Target, a Secretion system C-terminal sorting domain-containing protein from Marivirga lumbricoides: MNKKCFFIPLVFFFILLSCKEEEVTQDIEAILSEIKVYPNPATEVIYFKLENRLEEAISFEIIDVSGKTELSGQVSFKNSEEQSIEIGHLKGGLYLIYFKLDNAETVKQIIKDDL
Starting binder, a nanobody: DVQLVESGGGLVQAGGSLRVSCAASGRSISDYAMGWFRQAPGKEREFVAAINKNDGVTYYADSVKGRFTISRDSAKNTVYLQMNSLKPEDTAVYYCAAASDTPGFRPYSEEGYDYWGQGTQVTVSS

Here is the predicted structure of the unmutated complex.
């Protein structure tokens, strides 16, 4: 918990009103951006890795370039830093992977290789 | 071998909730990835939800995400499908399935599952 106070020497009441207590909160968007997705390019399986221990499961979607969702679900890193996703059935090409938790979201890109 | 028996199906009004259960015997479900499929009259059986062996990844069909939740209780040797905000199009026989933990497991495809239950009927009235 970080506290920051700004003093204005000419205004005593405003100094007290300007003292803001800033709490250091968990930045979910920054945490989501740390998710690693590999290998890239991939063939049969991809891995999601996150070293930060979140209690909540993270929603994911794997979307092709036309906007079609090919896979969706949730991934939990509570008990493991790494989870695997089978993608061998997907056509070769570019995919976007969206990760969402609360109101935060991040996007990763992967290339699926046909063979 | 593992034997699977679904239960908890029934009649529910649209917008309602229902939990179906899949009780396993013969083997512990902690050794398997688990899935739910459903088949409406005159239609192909379709994927609904799956949970991997270590519970670290769940999968949902686009039509049910946000409304359905798959979970496992290893102490009761049971897999659940919690179905919320039910719609008439959710009417189907719901099947539980188990997959051996082998490389190349494909949770969203029927051929990825080795063992199947008999199904439980869920009917959602409008």
């Amino acid at each position: 918990m970080n506290k920051k106070c700004f003093f204005i020497p000419l205004v005593f009441f405003f100094i007290l009103l300007s003292c803001k207590e800033e709490e250091v909160t968990q930045d979910i968007e920054a945490i989501l951006s740390e998710i690693k997705v590999y290998p890239n390019p991939a063939t049969e399986v991809i891995y999601f890795k996150l070293e930060n221990r979140l209690e909540e499961a993270i929603s994911f979607e794997i979307i092709d370039v036309s906007g079609k969702t090919e896979l969706s679900g949730q991934v939990s890193f509570k008990n493991s830093e790494e989870q695997s996703i089978e993608i061998g059935h997907l056509k070769g090409g570019l995919y976007l992977i969206y990760f969402k938790l609360d109101n935060a979201e991040t996007v990763k890109q992967i290339i699926k290789d046909d063979l | 071998d593992v034997q699977l028996v679904e239960s908890g199906g029934g009649l529910v009004q649209a917008g309602g909730s229902l939990r179906v259960s899949c009780a396993a015997s013969g083997r512990s479900i902690s050794d398997y990835a688990m899935g739910w499929f459903r088949q409406a009259p005159g239609k192909e059986r379709e994927f609904v939800a799956a949970i991997n062996k270590n519970d670290g990844v769940t999968y949902y069909a686009d039509s049910v995400k946000g409304r359905f939740t798959i979970s496992r209780d290893s102490a009761k040797n049971t897999v659940y499908l919690q179905m919320n905000s039910l719609k008439p199009e959710d009417t189907a026989v719901y099947y539980c399935a188990a997959a051996s933990d082998t490389p190349g497991f494909r949770p969203y495809s029927e051929e990825g599952y080795d063992y199947w239950g008999q199904g439980t009927q869920v009917t959602v009235s409008s």

Every structure and every binding effect described here is computed; nothing has been measured. Residues are numbered in order along each chain, not by an antibody numbering scheme.

The nanobody sits against two stretches of target strand, E70 to S76 and Q83 to E86, with F60, E61, T69 and H89 close by. This surface mixes polar and acidic side chains with a few greasy ones, notably F60, L71 and I85. In the starting model, the second binding loop (CDR2) and the framework just after it line up with the target strand: binder residues G56, T58 and Y60 form backbone hydrogen bonds with target residues S76, Q74 and S72. Binder V57 rests against F60, Q83 and I85, and binder K65 forms a salt bridge with E61. From the third loop (CDR3), R106 and Y108 reach H89, and Y108 also covers L71.

Each trial below is compared with the best design so far, called the parent. At first, that is the starting binder.

## Trial 1: V57Y

V57Y changes a residue in the middle of CDR2. In this binder, the substitution is predicted to reduce binding by a large margin, so the parent stays. The parent's V57 nestles against target residues F60, Q83 and I85. With tyrosine, the model finds no placement it can trust, so the new contacts can't be read. A likely reason is size: tyrosine is much bulkier than valine and may not fit the same spot.

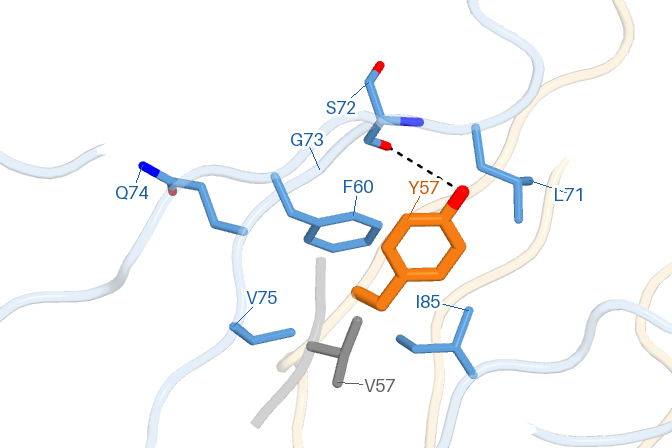
V57Y in close-up, with the old side chain in gray, the new one in orange and target residues including F60, Q74 and I85 in blue. In every panel, a dashed line is a polar contact in that particular model; a bond that most other predictions lack is treated as absent in the text.

## Trial 2: Y59H

Y59H falls two residues along in CDR2. Carrying Y59H, the complex with the target is predicted to be far less stable than the parent, which is kept. Y59 makes only light contact with the target, brushing F60, S72, G73, S84, I85 and E86. The histidine version has no reliable modelled pose. Histidine is smaller and more polar than tyrosine, so it may be a poorer partner for greasy neighbors such as F60 and I85.

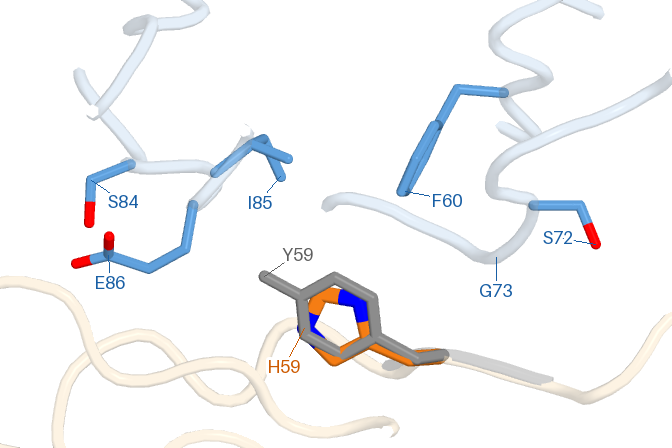
Y59H in close-up, laid onto the earlier design's pose, with target residues including F60, S72, I85 and E86.

## Trial 3: G56P

G56P alters the CDR2 residue that pairs with target S76. Put simply, the substitution is predicted to make this binder stick to the target much less tightly, and the parent carries on unchanged. G56 and S76 are joined backbone to backbone. Proline has a stiffer backbone with less capacity for hydrogen bonding, which probably suits this pairing badly. The model does not settle on a dependable position for the variant, so the loss of that bond is an inference.

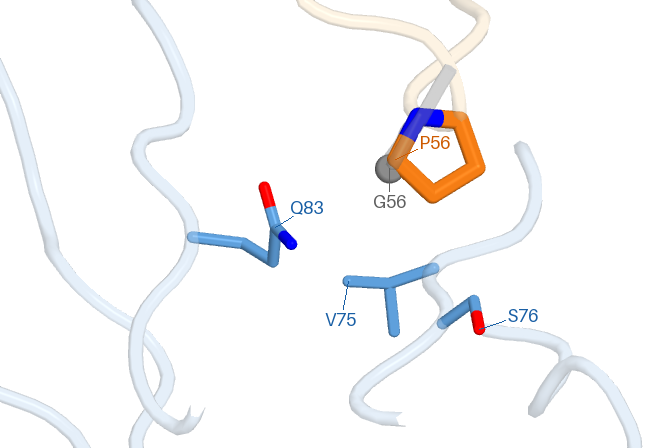
G56P in close-up, with target residues V75, S76 and Q83.

## Trial 4: G104A

G104A adds a single methyl group in CDR3. The substitution makes binding much weaker, according to the prediction, and the parent remains in place. G104 only grazes target E86, and the alanine variant cannot be placed with confidence. So slight a contact does not explain so large a drop, and the cause stays open.

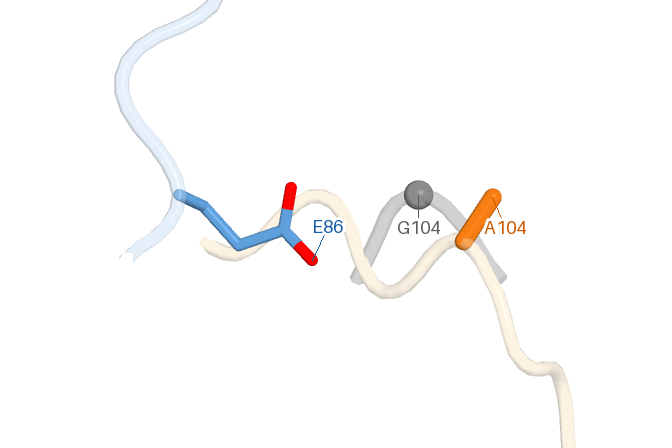
G104A in close-up, with target residue E86.

## Trial 5: P103R

P103R puts a long, positively charged side chain next door in CDR3. In this binder, it is predicted to reduce binding greatly, so it is not carried forward. P103 has no lasting contact with the target, and the model gives no trustworthy pose for R103. No lost contact accounts for the result. One possibility is charge: the same loop already holds R106, and a second arginine nearby may be unwelcome.

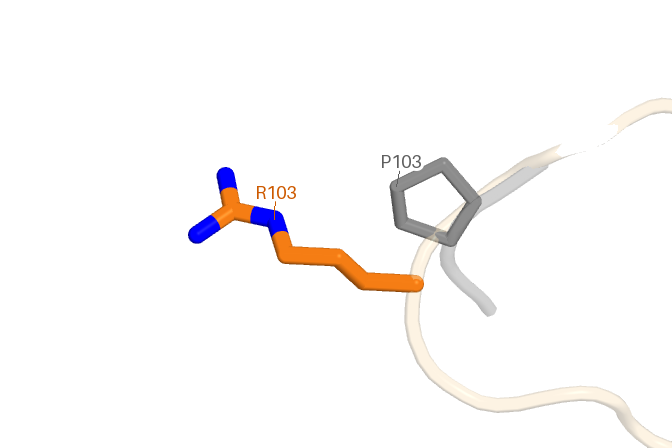
P103R in close-up, where no target residue is close enough to be drawn.

## Trial 6: Y108W

Y108W exchanges one large aromatic residue for another in CDR3. Carrying it, the complex is predicted to be much less stable than the parent, which stays. Y108 is a busy residue: it lies against target L71 and H89, and its side chain hydrogen-bonds to H89 and to the backbone of E86. Tryptophan keeps the aromatic character but lacks tyrosine's hydroxyl group, so it probably cannot replace both bonds. Its own pose is too uncertain to check.

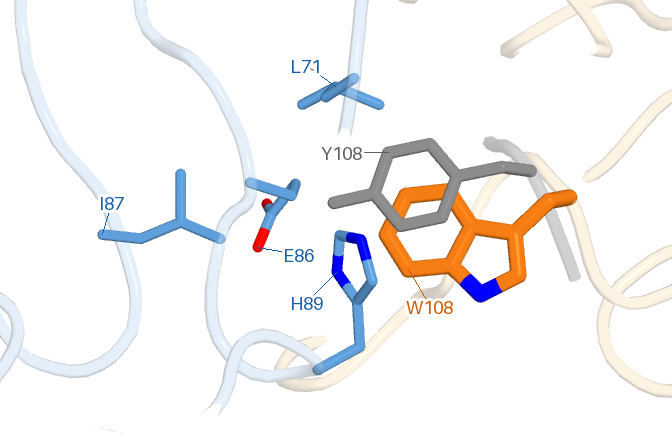
Y108W in close-up, with target residues L71, E86, I87 and H89.

## Trial 7: N54D

N54D swaps a neutral CDR2 side chain for a negatively charged one of similar size. Put simply, this binder is predicted to hold the target far less tightly with it, and the parent is retained. N54 does no more than skim target Q83, and the variant's position is unresolved. Since size hardly changes, charge is the likelier culprit: this face of the target carries several glutamates, which would tend to repel an aspartate.

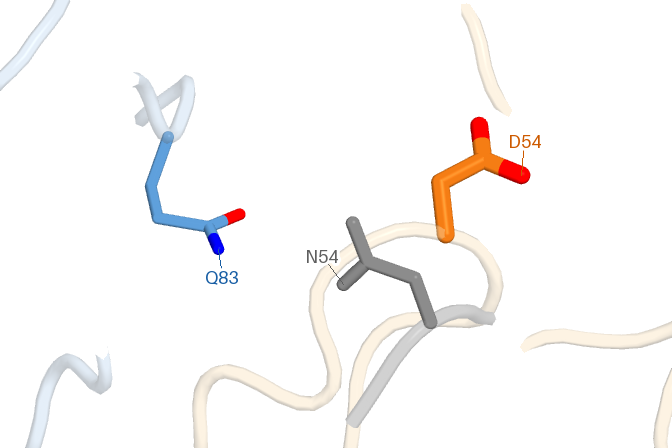
N54D in close-up, laid onto the earlier design's pose, with target residue Q83.

## Trial 8: T58H and G104K

This trial pairs T58H in CDR2 with G104K in CDR3. Together, the substitutions make binding no different, by prediction, and the parent is kept. T58 bonds to target Q74 twice, once backbone to backbone and once through its side chain to Q74's backbone. H58 keeps only the first. K104 loses the faint touch on E86, while binder P107 now rests against E86. That gain may offset the loss, but the two substitutions cannot be judged separately.

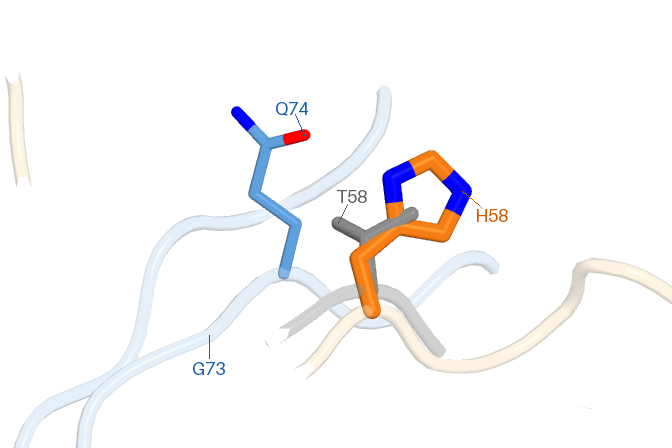
T58H in close-up, with target residues G73 and Q74.

## Trial 9: T58V and F105M

Here T58V in CDR2 comes with F105M in CDR3. In this binder, the pair is predicted to reduce binding plainly, and the parent holds its place. V58 keeps the backbone pairing with target Q74 and leans on that residue, but the side-chain hydrogen bond is gone, as expected for a side chain with no polar group. M105 lightly meets E86, as F105 did, and also H89. The lost bond may contribute, though F105M could share the blame.

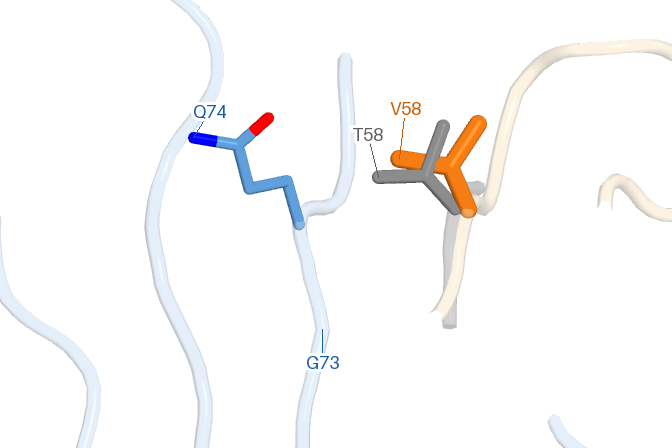
T58V in close-up, with target residues G73 and Q74.

## Trial 10: P107S

P107S replaces a CDR3 proline that has no steady contact with the target. Carrying it, the complex is predicted to be far less stable than the parent, which continues. The variant has no pose worth relying on, and the parent's contacts offer no direct explanation. Proline is stiffer than serine, so P107 may matter by helping CDR3 hold its shape.

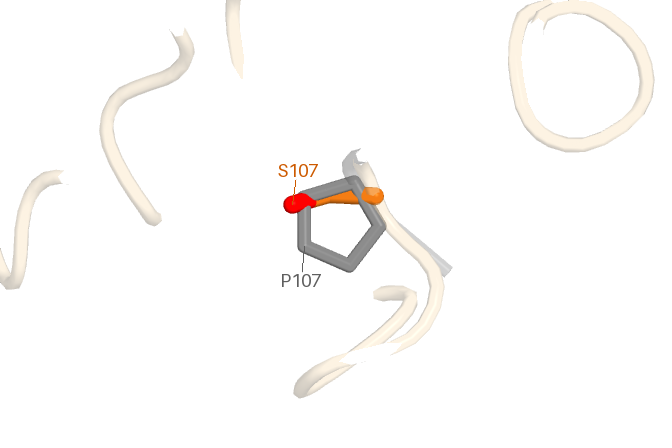
P107S in close-up, laid onto the earlier design's pose, where no target residue is close enough to be drawn.

## Trial 11: G56S

G56S returns to the CDR2 position opposite target S76. Put simply, serine is predicted to make this binder stick to the target more tightly, a plain gain, and G56S becomes part of the new parent. The backbone bond with S76 survives. S56 also hydrogen-bonds to Q83 and rests against it, and elsewhere binder Y59 gains a hydrogen bond to the backbone of E86. Serine's small polar side chain, which glycine lacks, probably suits the polar Q83.

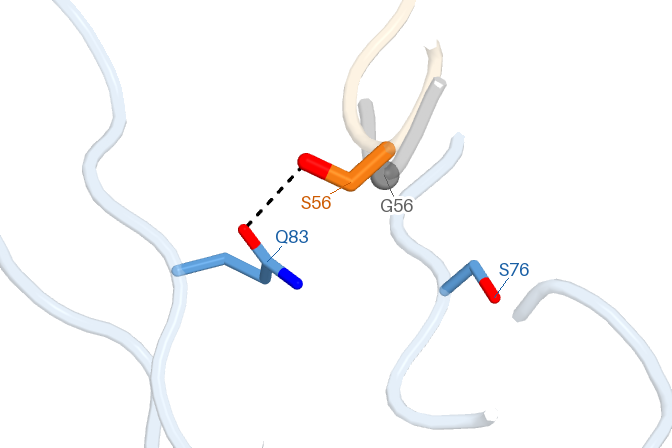
G56S in close-up, with target residues S76 and Q83.

## Trial 12: P103R and R106N

P103R appears again, now joined by R106N in the same loop. Together they make binding stronger, by prediction, and again the gain is plain. Both are carried forward. In the parent, R106 forms a salt bridge with target E44 and also meets G88. N106 gives those up and settles against H89, while R103 just reaches E86.

Other contacts shift too. Binder Y59 now covers F60, K65 bonds to S72, and the backbone of G104 bonds to E86, but Y59 loses its bond to E86 and Y108 its contact with H89. One arginine arrives as another leaves, so the loop's charge is unchanged, which may be why R103 is tolerated here. The pair shares the credit.

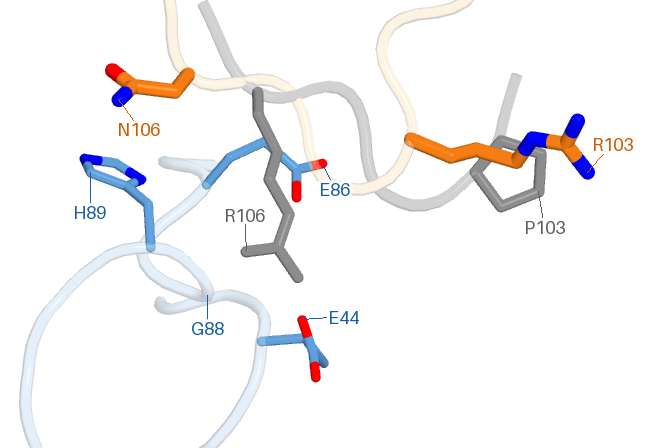
R106N and P103R in close-up, with target residues E44, E86, G88 and H89.

## Trial 13: T102S and N106L

T102S and N106L both fall in CDR3. In this binder, the two together are predicted to reduce binding severely, so the parent stays. S102 loses a faint touch on target E86, and L106 loses the contact N106 had with H89. Bonds from K65 and Y108 to S72, and from G104 to E86, vanish as well. New contacts from D62 to T69 and from Y108 to H89 do not make up for this. Greasy leucine may suit this spot less than polar asparagine, but T102S could also play a part.

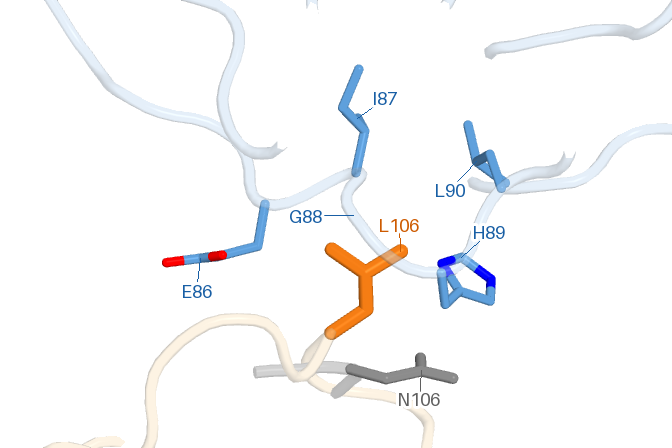
N106L in close-up, with target residues including E86, G88 and H89.

## Trial 14: T102Y and F105V

This trial combines T102Y with F105V, again in CDR3. Carrying both, the complex is predicted to be plainly less stable than the parent, which is kept. Y102 has no firm contact with the target, where T102 lightly touched E86. V105 still meets E86 but no longer H89, perhaps because valine is smaller than phenylalanine. The bond from binder K65 to S72 is also lost. Which substitution matters more is unknown.

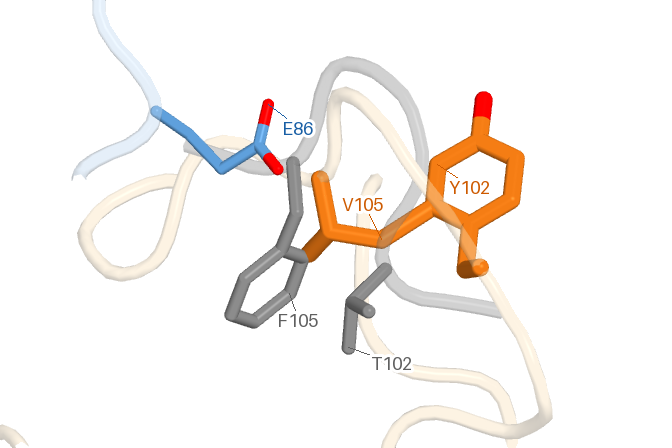
F105V and T102Y in close-up, with target residue E86.

## Trial 15: S56G

S56G restores the original glycine in CDR2. Put simply, this binder is predicted to stick to the target just as before, and the parent keeps its serine. G56 retains the backbone bond with target S76 but loses both side-chain contacts with Q83. Binder N54 and V57 pick up contacts with Q83 instead, which may balance the loss. Serine's earlier advantage therefore seems to depend on the rest of the binder.

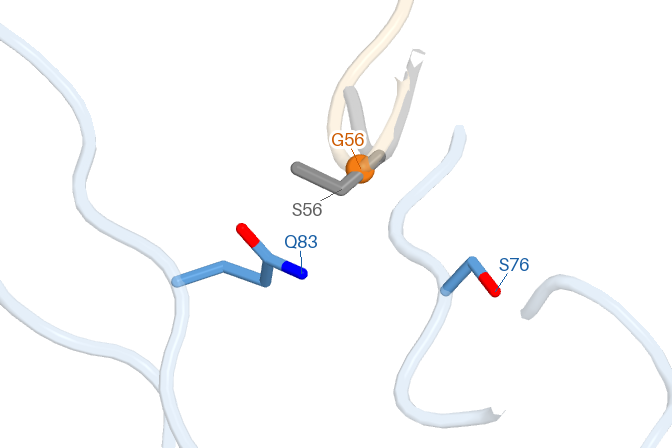
S56G in close-up, with target residues S76 and Q83.

## What this target wants from a binder

The best design overall carries G56S, P103R and R106N, and its predicted improvement over the starting binder is large: DVQLVESGGGLVQAGGSLRVSCAASGRSISDYAMGWFRQAPGKEREFVAAINKNDSVTYYADSVKGRFTISRDSAKNTVYLQMNSLKPEDTAVYYCAAASDTRGFNPYSEEGYDYWGQGTQVTVSS

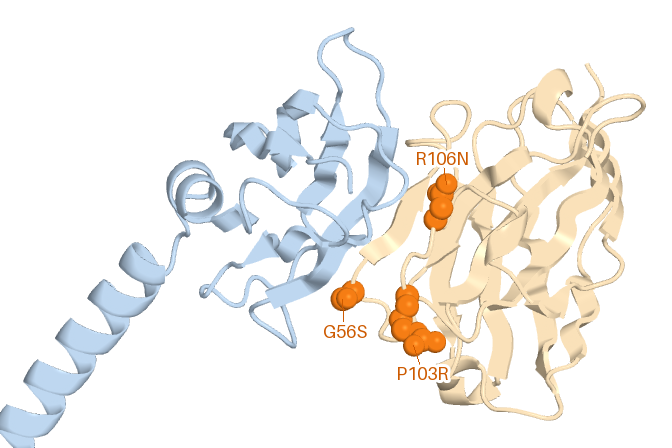
The whole final complex, with the target in pale blue, the binder in pale orange and the side chains that differ from the start as orange spheres.

The predictions favor a CDR2 that pairs cleanly with the target strand. Positions 56, 58 and 60 carry that pairing, bonding to S76, Q74 and S72. At 56, glycine and serine both work and proline should be avoided. At 58, threonine adds a side-chain bond to Q74. Valine did worse and histidine about as well, though each was tested with a second change.

Between them, position 57 favors a compact greasy side chain against F60 and I85, not a bulky tyrosine. Position 59 favors tyrosine, which covers F60 and L71 in the final model, over histidine. At 54, neutral asparagine is preferred to aspartate. K65 suits the acidic E61, although no replacement was tried.

In CDR3, Y108 offers both an aromatic face and a hydroxyl group, and tryptophan is a poor substitute. Proline at 107 looks worth keeping. Position 106 favors asparagine beside H89 over leucine, with the caution that both came with partners. Arginine at 103 fared badly alone but well alongside R106N, so it is best treated as half of a pair. Glycine is the safer choice at 104: alanine did badly, while lysine was tolerated alongside T58H. Changes at 102 and 105 brought no predicted gain, but they were never tested alone.